Interviewer: How does a small protein grip a site that mixes greasy side chains with polar groups and exposed loop backbone? Burying the former pays, while burying the latter costs energy unless they find partners. The target is the FMN reductase (NADH) RutF from Methanomassiliicoccales, and the design is a 63-residue minibinder.

Target sequence: MIDRRALHELTYGMYIIGAAEGGADNGQVSNTLFQVASEPTLVSVCINKVNRTHGMIKRSGAFAVSVLSKTAPMSLINLFGFHHGFDVEKFKEIPHRSADNGAPMVLSHTLAYIEVSVMSSLDAVTHTIFLGQVTSAGMLQEGEPMTYEFYRTVLKGHTPVTAPTFRPQERPPEIKG

Starting binder: DEDEEEIRRIAKYYGERMLEFLDEYGDDFPDNPSLVALYEKLKKNPGDEDKVAEDLKGWDFFN

Backbone model:
């Protein structure tokens, strides 16, 4: 038996994952990014196979991470977390620049950037875990990082059902797994 | 393409669950016409596997 409350004790940050392909920039919110190793410096990110960003990372072998500040407005999170990859130009009015690997990084409400070259990937059924080597990283702004807990509890943000971190409405006592 | 078939299966798996999510929380996204349009499409064709998969493919939902 899996008591889902145990999984809710996991903690996460909040990030925008950028990818570029064929002259187009795209990105999405992720909270399933973590550092895997320090020497070499490796990170991983878990991306839903149905997402445009997934295909872009898979084909380009590259992505960029923008570490969100607590100051990030819900409009920024909604833009990158609840839109189709092709129906809106997400970077049109967002301060950004391209990493050396071509992937876009967000420059507003972000504390740091991390440029990643994909080494391998792991099939996680509905998602792919991309493992990559950090090729560049730097500081942008001072501040406190946005955590997933802050997003949920302070910003009252939603997590979509397509995310591994999705939580049913809190305390629905009758739901069976 | 094998990737396309796998993506279609995953998109169908999420389609009914996405409709339920938008039924419950869709009003919390009033400035998102793309999400409203997706909701209306999913309501129209909830059991049509190919239509659901096409409507969900390429969305960059949070993870």
């Amino acid at each position: 038996m899996i008591d889902r409350r145990a999984l809710h004790e996991l903690t996460y940050g909040m990030y925008i994952i950028g990818a570029a392909e064929g002259g187009a920039d795209n990105g999405q919110v992720s909270n399933t990014l973590f550092q895997v190793a320090s020497e070499p410096t490796l990170v991983s990110v878990c991306i839903n196979k149905v997402n445009r960003t997934h295909g872009m990372i898979k084909r380009s072998g590259a992505f960029a991470v923008s570490v969100l500040s607590k100051t990030a407005p819900m409009s920024l999170i909604n833009l990158f977390g609840f839109h189709h990859g092709f129906d809106v130009e997400k970077f049109k009015e967002i301060p950004h620049r391209s990493a050396d690997n071509g992937a876009p990084m967000v420059l507003s409400h972000t504390l740091a950037y991390i440029e990643v070259s994909v080494m391998s990937s792991l099939d996680a059924v509905t998602h792919t875990i991309f493992l990559g080597q950090v090729t560049s990283a730097g500081m942008l702004q001072e501040g406190e990082p946005m955590t997933y807990e802050f997003y949920r509890t302070v910003l009252k943000g939603h997590t979509p059902v397509t995310a591994p971190t999705f939580r049913p409405q809190e305390r629905p006592p009758e739901i069976k797994g | 393409d094998e990737d396309e078939e796998e993506i279609r299966r995953i998109a169908k798996y999420y389609g009914e669950r996405m409709l339920e999510f938008l039924d419950e929380y869709g009003d919390d996204f009033p400035d998102n016409p793309s999400l409203v349009a997706l909701y209306e499409k999913l309501k129209k064709n909830p059991g049509d596997e190919d239509k659901v998969a096409e409507d969900l493919k390429g969305w960059d939902f949070f993870n």

Designer: Every structure and binding outcome here is a computer prediction, not a measurement. Each mutant of the binder is compared with the reference, the best design so far, which is initially the starting sequence.

Interviewer: Will the target be bound less tightly after mutating Ala11 to Phe?

Designer: Yes, less tightly, the model predicts. In the first helix, Ala11 only grazes target Val50, and Phe rests against it. However, binder Asp28 and Phe29 lose their packing with target His158, so the extra bulk may shift the helix.

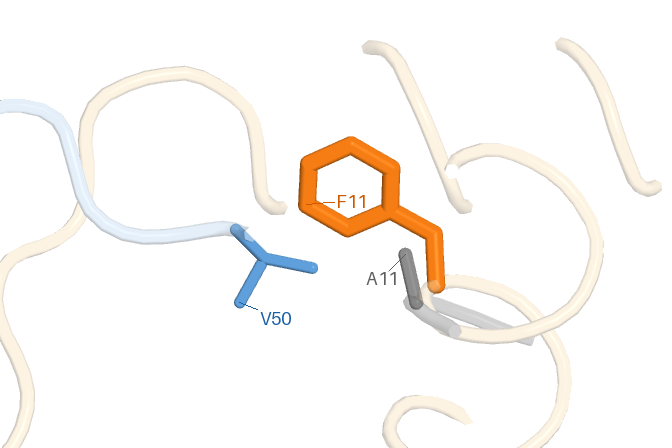
Ala11 to Phe beside target Val50, with the old side chain gray, the new one orange and target residues blue. The close-ups each come from a single predicted structure, whose polar contacts are dashed; a bond that most other predictions lack is treated as absent in the text.

Interviewer: Do Asp3 to Asn, Tyr25 to Gln, Trp59 to His and Phe62 to Asn together gain affinity?

Designer: No, predicted affinity falls sharply, and no reliable bound arrangement emerges. Asp3 has a salt bridge to target Lys58, Tyr25 lies against target His158, and Trp59 covers target Phe82, His83 and His84. Phe62 nestles among target Met14, Val29, Tyr148, Tyr151 and Pro160. Losing so much aromatic surface plausibly hurts, but no single mutation can be blamed.

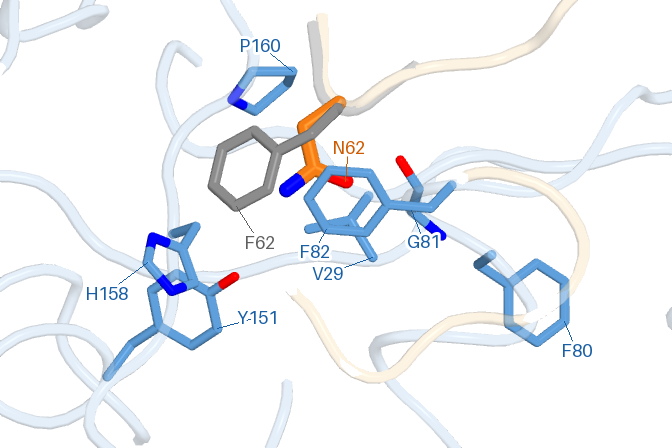
Phe62 to Asn, with target Val29, Phe82, Tyr151 and Pro160.

Interviewer: What would you expect Met18 to Phe to do to binding strength?

Designer: Probably weaken it greatly. Met18 touches target Val161, and Phe reaches Thr162 too, but binder Phe21 and Asp28 lose interactions with target His158. A rigid ring may fit this helix position less easily than flexible Met.

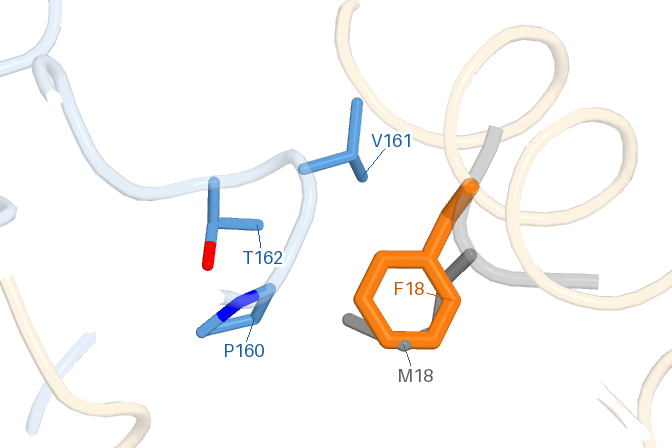
Met18 to Phe, with target Pro160, Val161 and Thr162.

Interviewer: After Tyr25 to Gln alone, does binding go down?

Designer: Yes, predicted binding goes down. Tyr lies against target His158 and hydrogen-bonds to Gln169. Gln offers a hydrogen bond to His158 instead, while binder Asp28 loses its hold there. The ring seems worth more than the new bond.

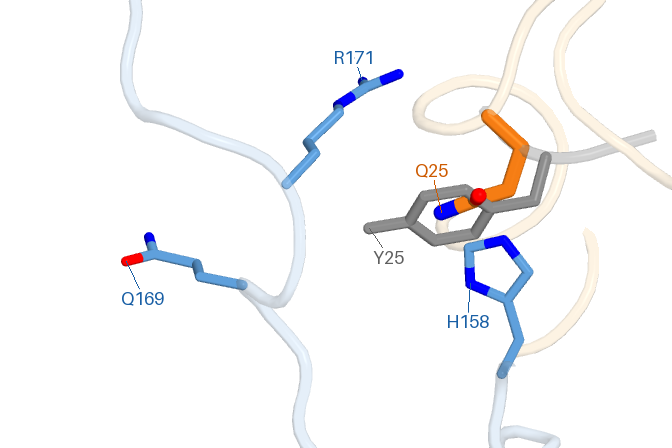
Tyr25 to Gln, with target His158, Gln169 and Arg171.

Interviewer: Could Phe21 to Leu weaken the interaction?

Designer: Yes, it likely does. From the first helix, Phe21 spans target Phe82 and the loop from His158 to Val161. Leu reaches only Val161 and Phe166, suggesting that a greasy side chain also needs breadth here.

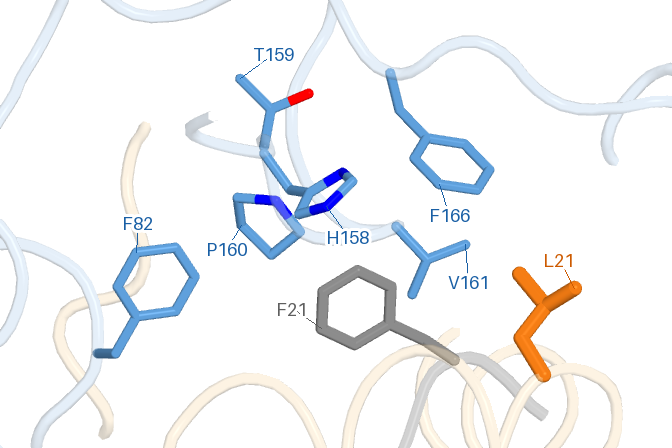
Phe21 to Leu, with target Phe82, His158 to Val161, and Phe166.

Interviewer: How would you characterise the impact of Glu16 to Pro on the bound state?

Designer: The modelled bound state is stabilised, and this mutant becomes the reference. Neither residue makes lasting contact with the target, so contacts don't explain it. Proline usually disturbs a helix, and might alter this one's shape.

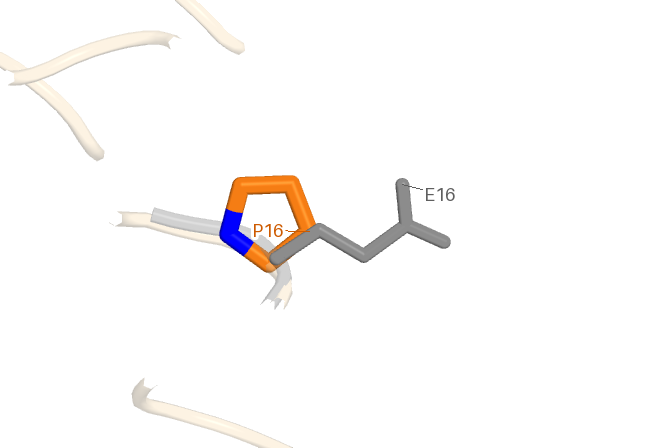
Glu16 to Pro, with no target residue near enough to draw.

Interviewer: Will the target be held less tightly after Phe21 to Trp?

Designer: No, more tightly in the prediction, so Trp21 is carried forward. It gives up target His158 but keeps Phe82, Thr159, Pro160, Val161 and Phe166, and adds a hydrogen bond to the Thr159 backbone. Indole pairs a broad face with an NH donor, which probably suits this loop.

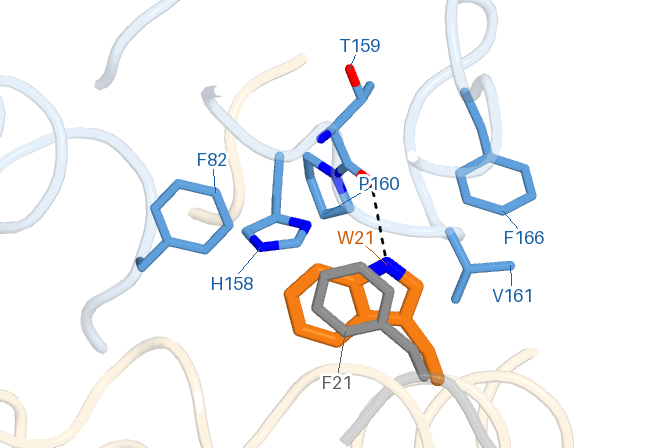
Phe21 to Trp, with target Phe82, Thr159, Pro160, Val161 and Phe166.

Interviewer: Is combining Ile10 to His, Glu24 to Leu, Phe29 to Tyr and Asp60 to Leu a gain for affinity?

Designer: No, computed affinity drops heavily. His10 leaves target Lys49 and Val50 for Val125, Leu24 forfeits salt bridges to target Arg171 and Lys176, and Tyr29 adds a bond to the target's His158 backbone. Leu60 loses Asp's hydrogen bonds to target Asn26, Arg52 and Thr53 and its salt bridge to Lys90. Putting grease in that polar pocket is a plausible culprit, though not an isolated one.

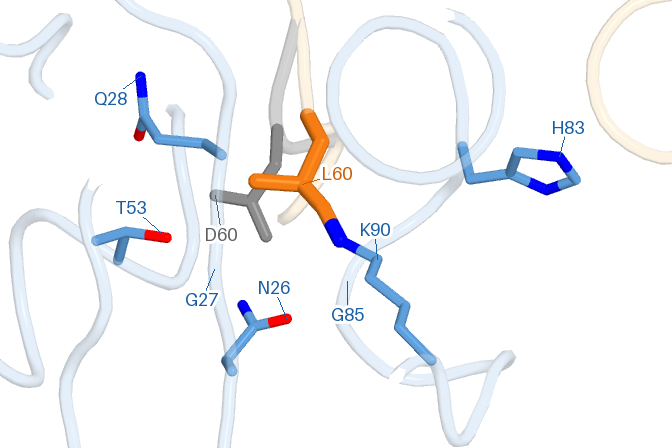
Asp60 to Leu, with target Asn26, Gln28, Thr53 and Lys90.

Interviewer: What should Met18 to Phe, Trp21 to Phe, Ser34 to Glu and Val52 to Ile do together?

Designer: Probably weaken binding severely. Phe18 still meets target Val161, but Phe21 lacks the bond to target Thr159. Glu34, in the second helix, hydrogen-bonds to target His83 yet approaches the like-charged Asp87. Ile52 has no lasting target contact. Both phenylalanines have already compared poorly in single mutants, so they may well contribute.

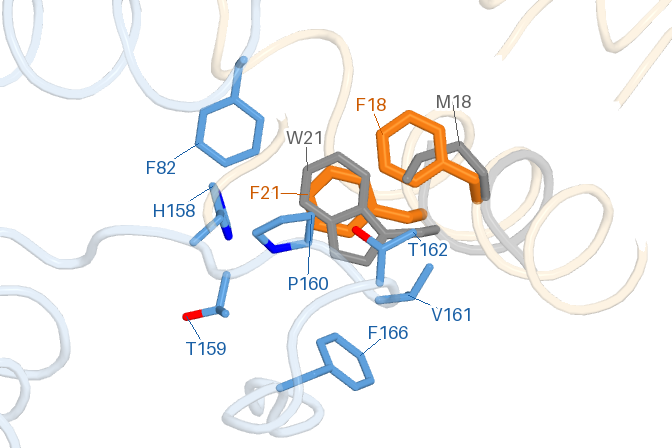
Trp21 to Phe and Met18 to Phe, with target Phe82, Thr159, Val161 and Thr162.

Interviewer: Does binding go down after Trp59 to Phe?

Designer: No, it is predicted to stay about level, and the reference stands. Either ring, in the binder's terminal loop, covers target Phe82, His83 and His84, so the smaller one seems sufficient.

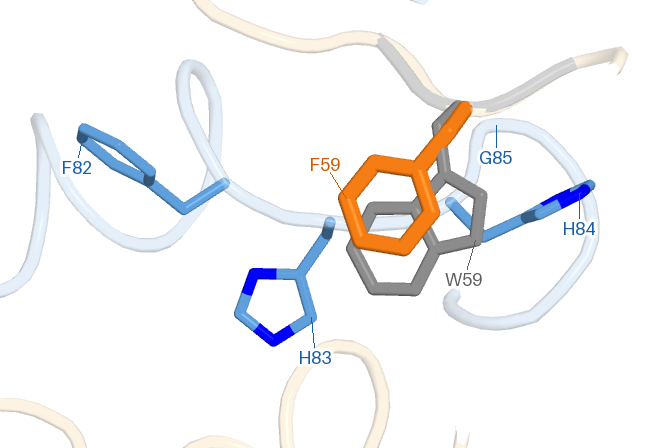
Trp59 to Phe, with target Phe82, His83 and His84.

Interviewer: Could Asp3 to Glu, Asp55 to Ala, Leu56 to Ile and Trp59 to Phe jointly weaken the interaction?

Designer: Unlikely; they should strengthen it, and all four enter the reference. The longer Glu3 keeps the salt bridge to target Lys58 and also lies against it. In the third helix, positions 55 and 56 still only brush target His84 and Val50, while binder Ile7 and Tyr14 gain contact with Val50. Phe59 keeps its partners and is about neutral alone, but the credit cannot be assigned further.

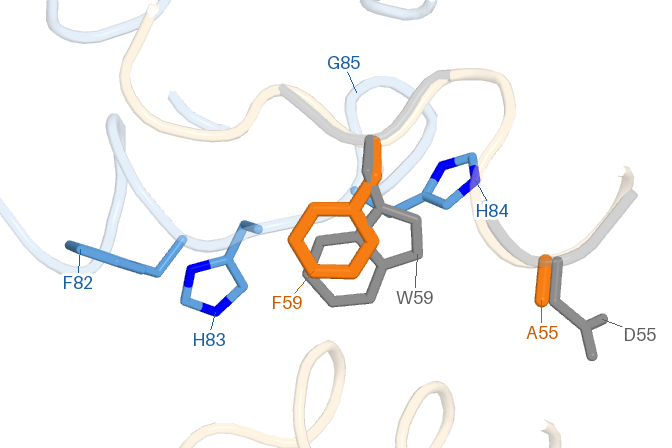
Trp59 to Phe and Asp55 to Ala, with target Phe82, His83, His84 and Gly85.

Interviewer: How does Arg17 to Asp affect the bound state?

Designer: It is strongly destabilised in the model. Both residues touch target Val161, but binder Glu3 loses its salt bridge and Tyr14 its packing with target Asn48 and Val50. A short carboxylate may suit a greasy neighbour poorly, and Asp may also unsettle the helix.

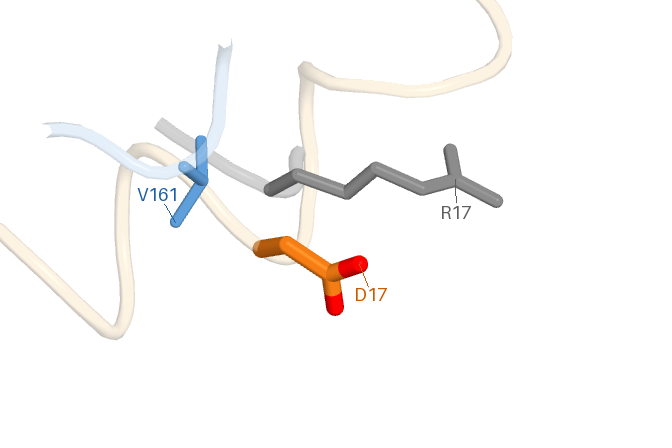
Arg17 to Asp beside target Val161.

Interviewer: Will the target be bound less tightly after Glu4 to Asp?

Designer: No, about equally tightly by prediction, so Glu4 stays. The charge is conserved, and neither residue engages the target consistently.

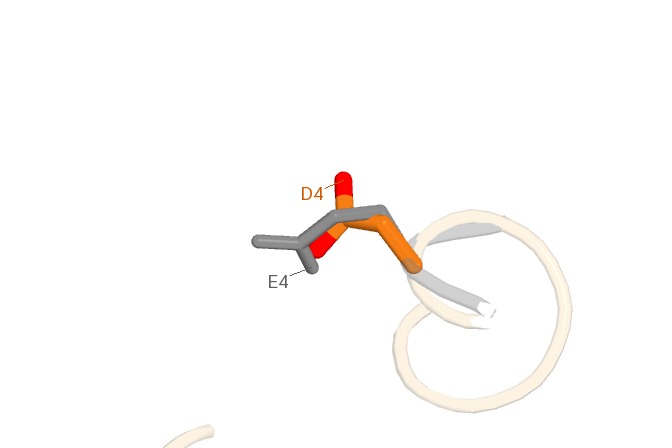
Glu4 to Asp, with no target residue within drawing range.

Interviewer: Is Arg17 to Val a gain-of-affinity mutation?

Designer: No, computed affinity is essentially unchanged, and Arg17 remains. Val keeps the contact with target Val161. Positive charge therefore looks dispensable: Arg's hydrocarbon stem and Val may both supply a nonpolar surface that Asp supplies poorly.

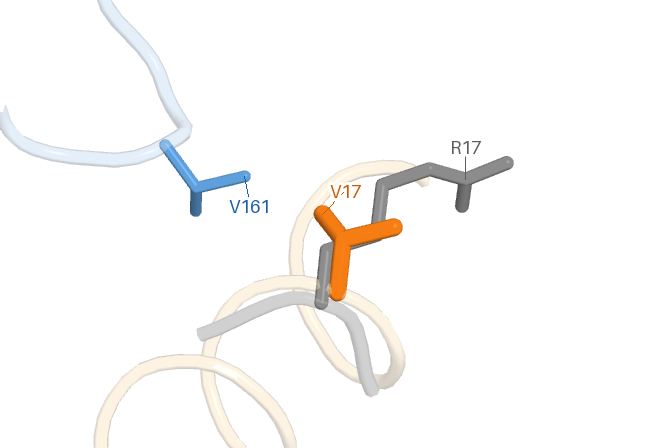
Arg17 to Val beside target Val161.

Interviewer: What would Phe29 to Tyr do by itself?

Designer: Probably little to binding, so Phe29 is retained. Both rings, just past the first helix, sit against target Asn78, Phe82 and His158. The hydroxyl adds no bond here, and seems an unlikely sole cause of the earlier combination's decline.

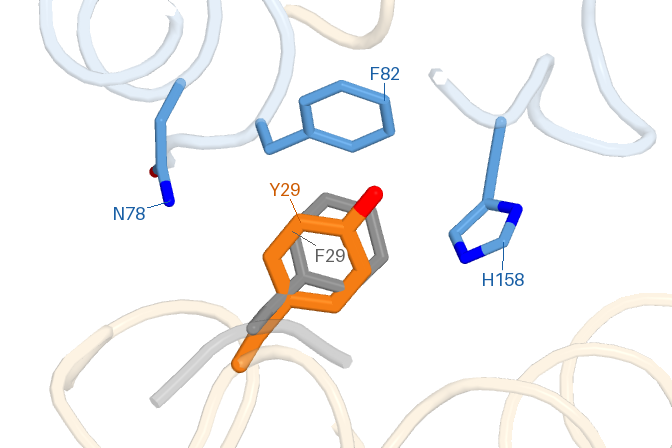
Phe29 to Tyr, with target Asn78, Phe82 and His158.

Interviewer: Does binding go down after Trp21 to Ile?

Designer: Yes, predicted binding falls steeply. Ile keeps only target Phe166, losing Phe82, the stretch from Thr159 to Val161 and the backbone hydrogen bond. As with Leu, an aliphatic side chain seems too small to bridge these surfaces.

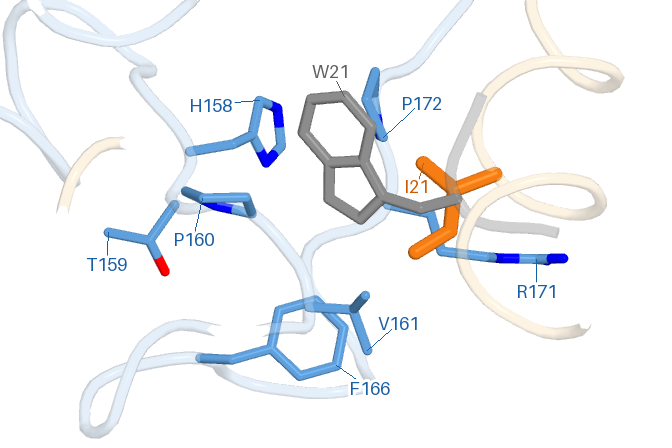
Trp21 to Ile, with target Thr159, Pro160, Val161 and Phe166.

Interviewer: Could Phe61 to Gln weaken the interaction?

Designer: Yes, it likely weakens it. The backbone bond from this loop position to target Asn51 survives, but ring contacts with target Phe82 and Pro160 give way to contact and a hydrogen bond with Thr162. That apparently fails to repay the lost hydrophobic burial.

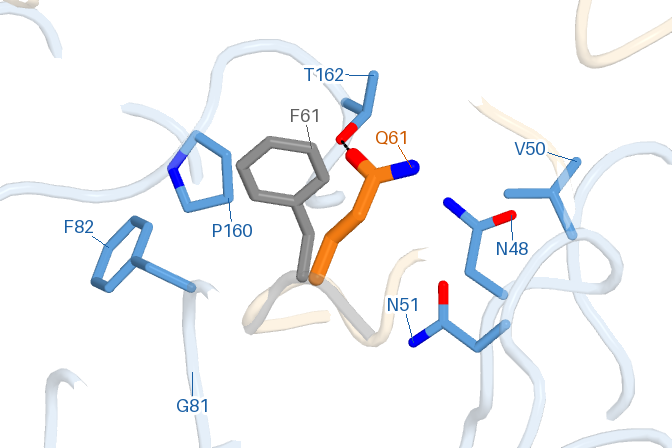
Phe61 to Gln, with target Asn51, Phe82, Pro160 and Thr162.

Interviewer: How would you characterise the combined impact of Ile10 to Arg, Tyr25 to Phe, Asn32 to Asp and Gly58 to Pro?

Designer: The modelled bound state is greatly destabilised, with no trustworthy placement of the binder. In the reference, Ile10 rests on target Lys49, Val50 and Thr126, and Tyr25 on His158. Asn32 hydrogen-bonds to target Phe82 and His83, and Gly58 pairs its backbone with target Val50 and Gly85. Pro lacks a backbone NH, Asp lacks Asn's side-chain donor, and Arg brings charge near Lys49. Any of these could matter.

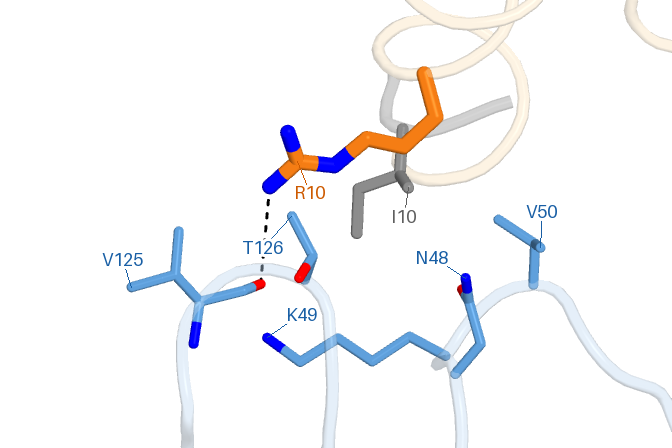
Ile10 to Arg, with target Lys49, Val50 and Thr126.

Interviewer: Will the target be bound less tightly after Asp28 to His?

Designer: Yes, less tightly is the prediction. Asp28 ends the first helix, touching and hydrogen-bonding to target His158. His merely skims that residue and the target's Pro173 to Ile175 stretch, so losing the bond probably costs it.

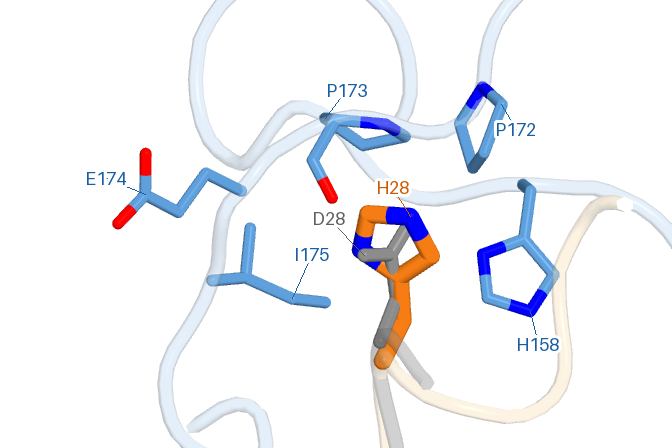
Asp28 to His, with target His158, Pro173, Glu174 and Ile175.

Interviewer: Which design comes out best overall?

Designer: The one carrying Glu3, Pro16, Trp21, Ala55, Ile56 and Phe59. It is predicted to bind far better than the start, with a confidently modelled interface.

Final binder: DEEEEEIRRIAKYYGPRMLEWLDEYGDDFPDNPSLVALYEKLKKNPGDEDKVAEAIKGFDFFN

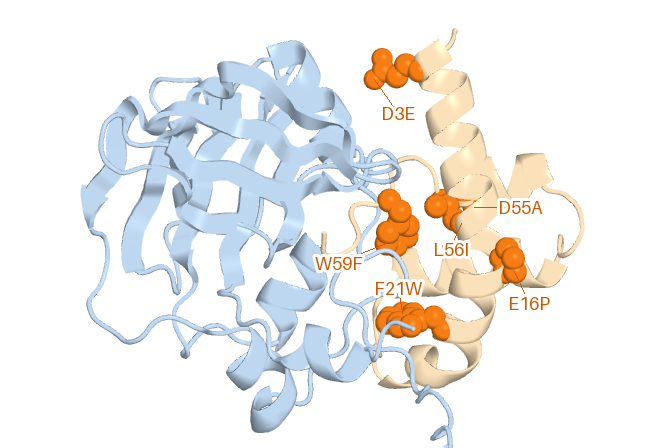
The final complex, with the target pale blue, the binder pale orange and side chains that differ from the start as orange spheres.

Interviewer: What does this target want from a binder?

Designer: The predictions favor a broad aromatic at binder position 21, bridging target Phe82 and the loop around Pro160, with Trp preferred. They favor rings at 25, 29, 59 and 61 against target His158 and Phe82, with latitude for Tyr at 29 and Trp at 59. Asp28 supplies a hydrogen bond to target His158, and Arg or Val serves at 17.

The modelled interface also relies on Ile10 against target Val50, Glu3 paired with target Lys58, and the binder's tail: Gly58 for backbone pairing, Asp60 in a polar pocket, Phe62 in a hydrophobic one and Asn63 amid hydrogen bonds. None of these is mutated alone, so their individual worth is uncertain.

The predictions argue against Phe at 11 or 18, Asp at 17, Leu or Ile at 21, His at 28, and trading the rings at 25 or 61 for Gln's hydrogen bond.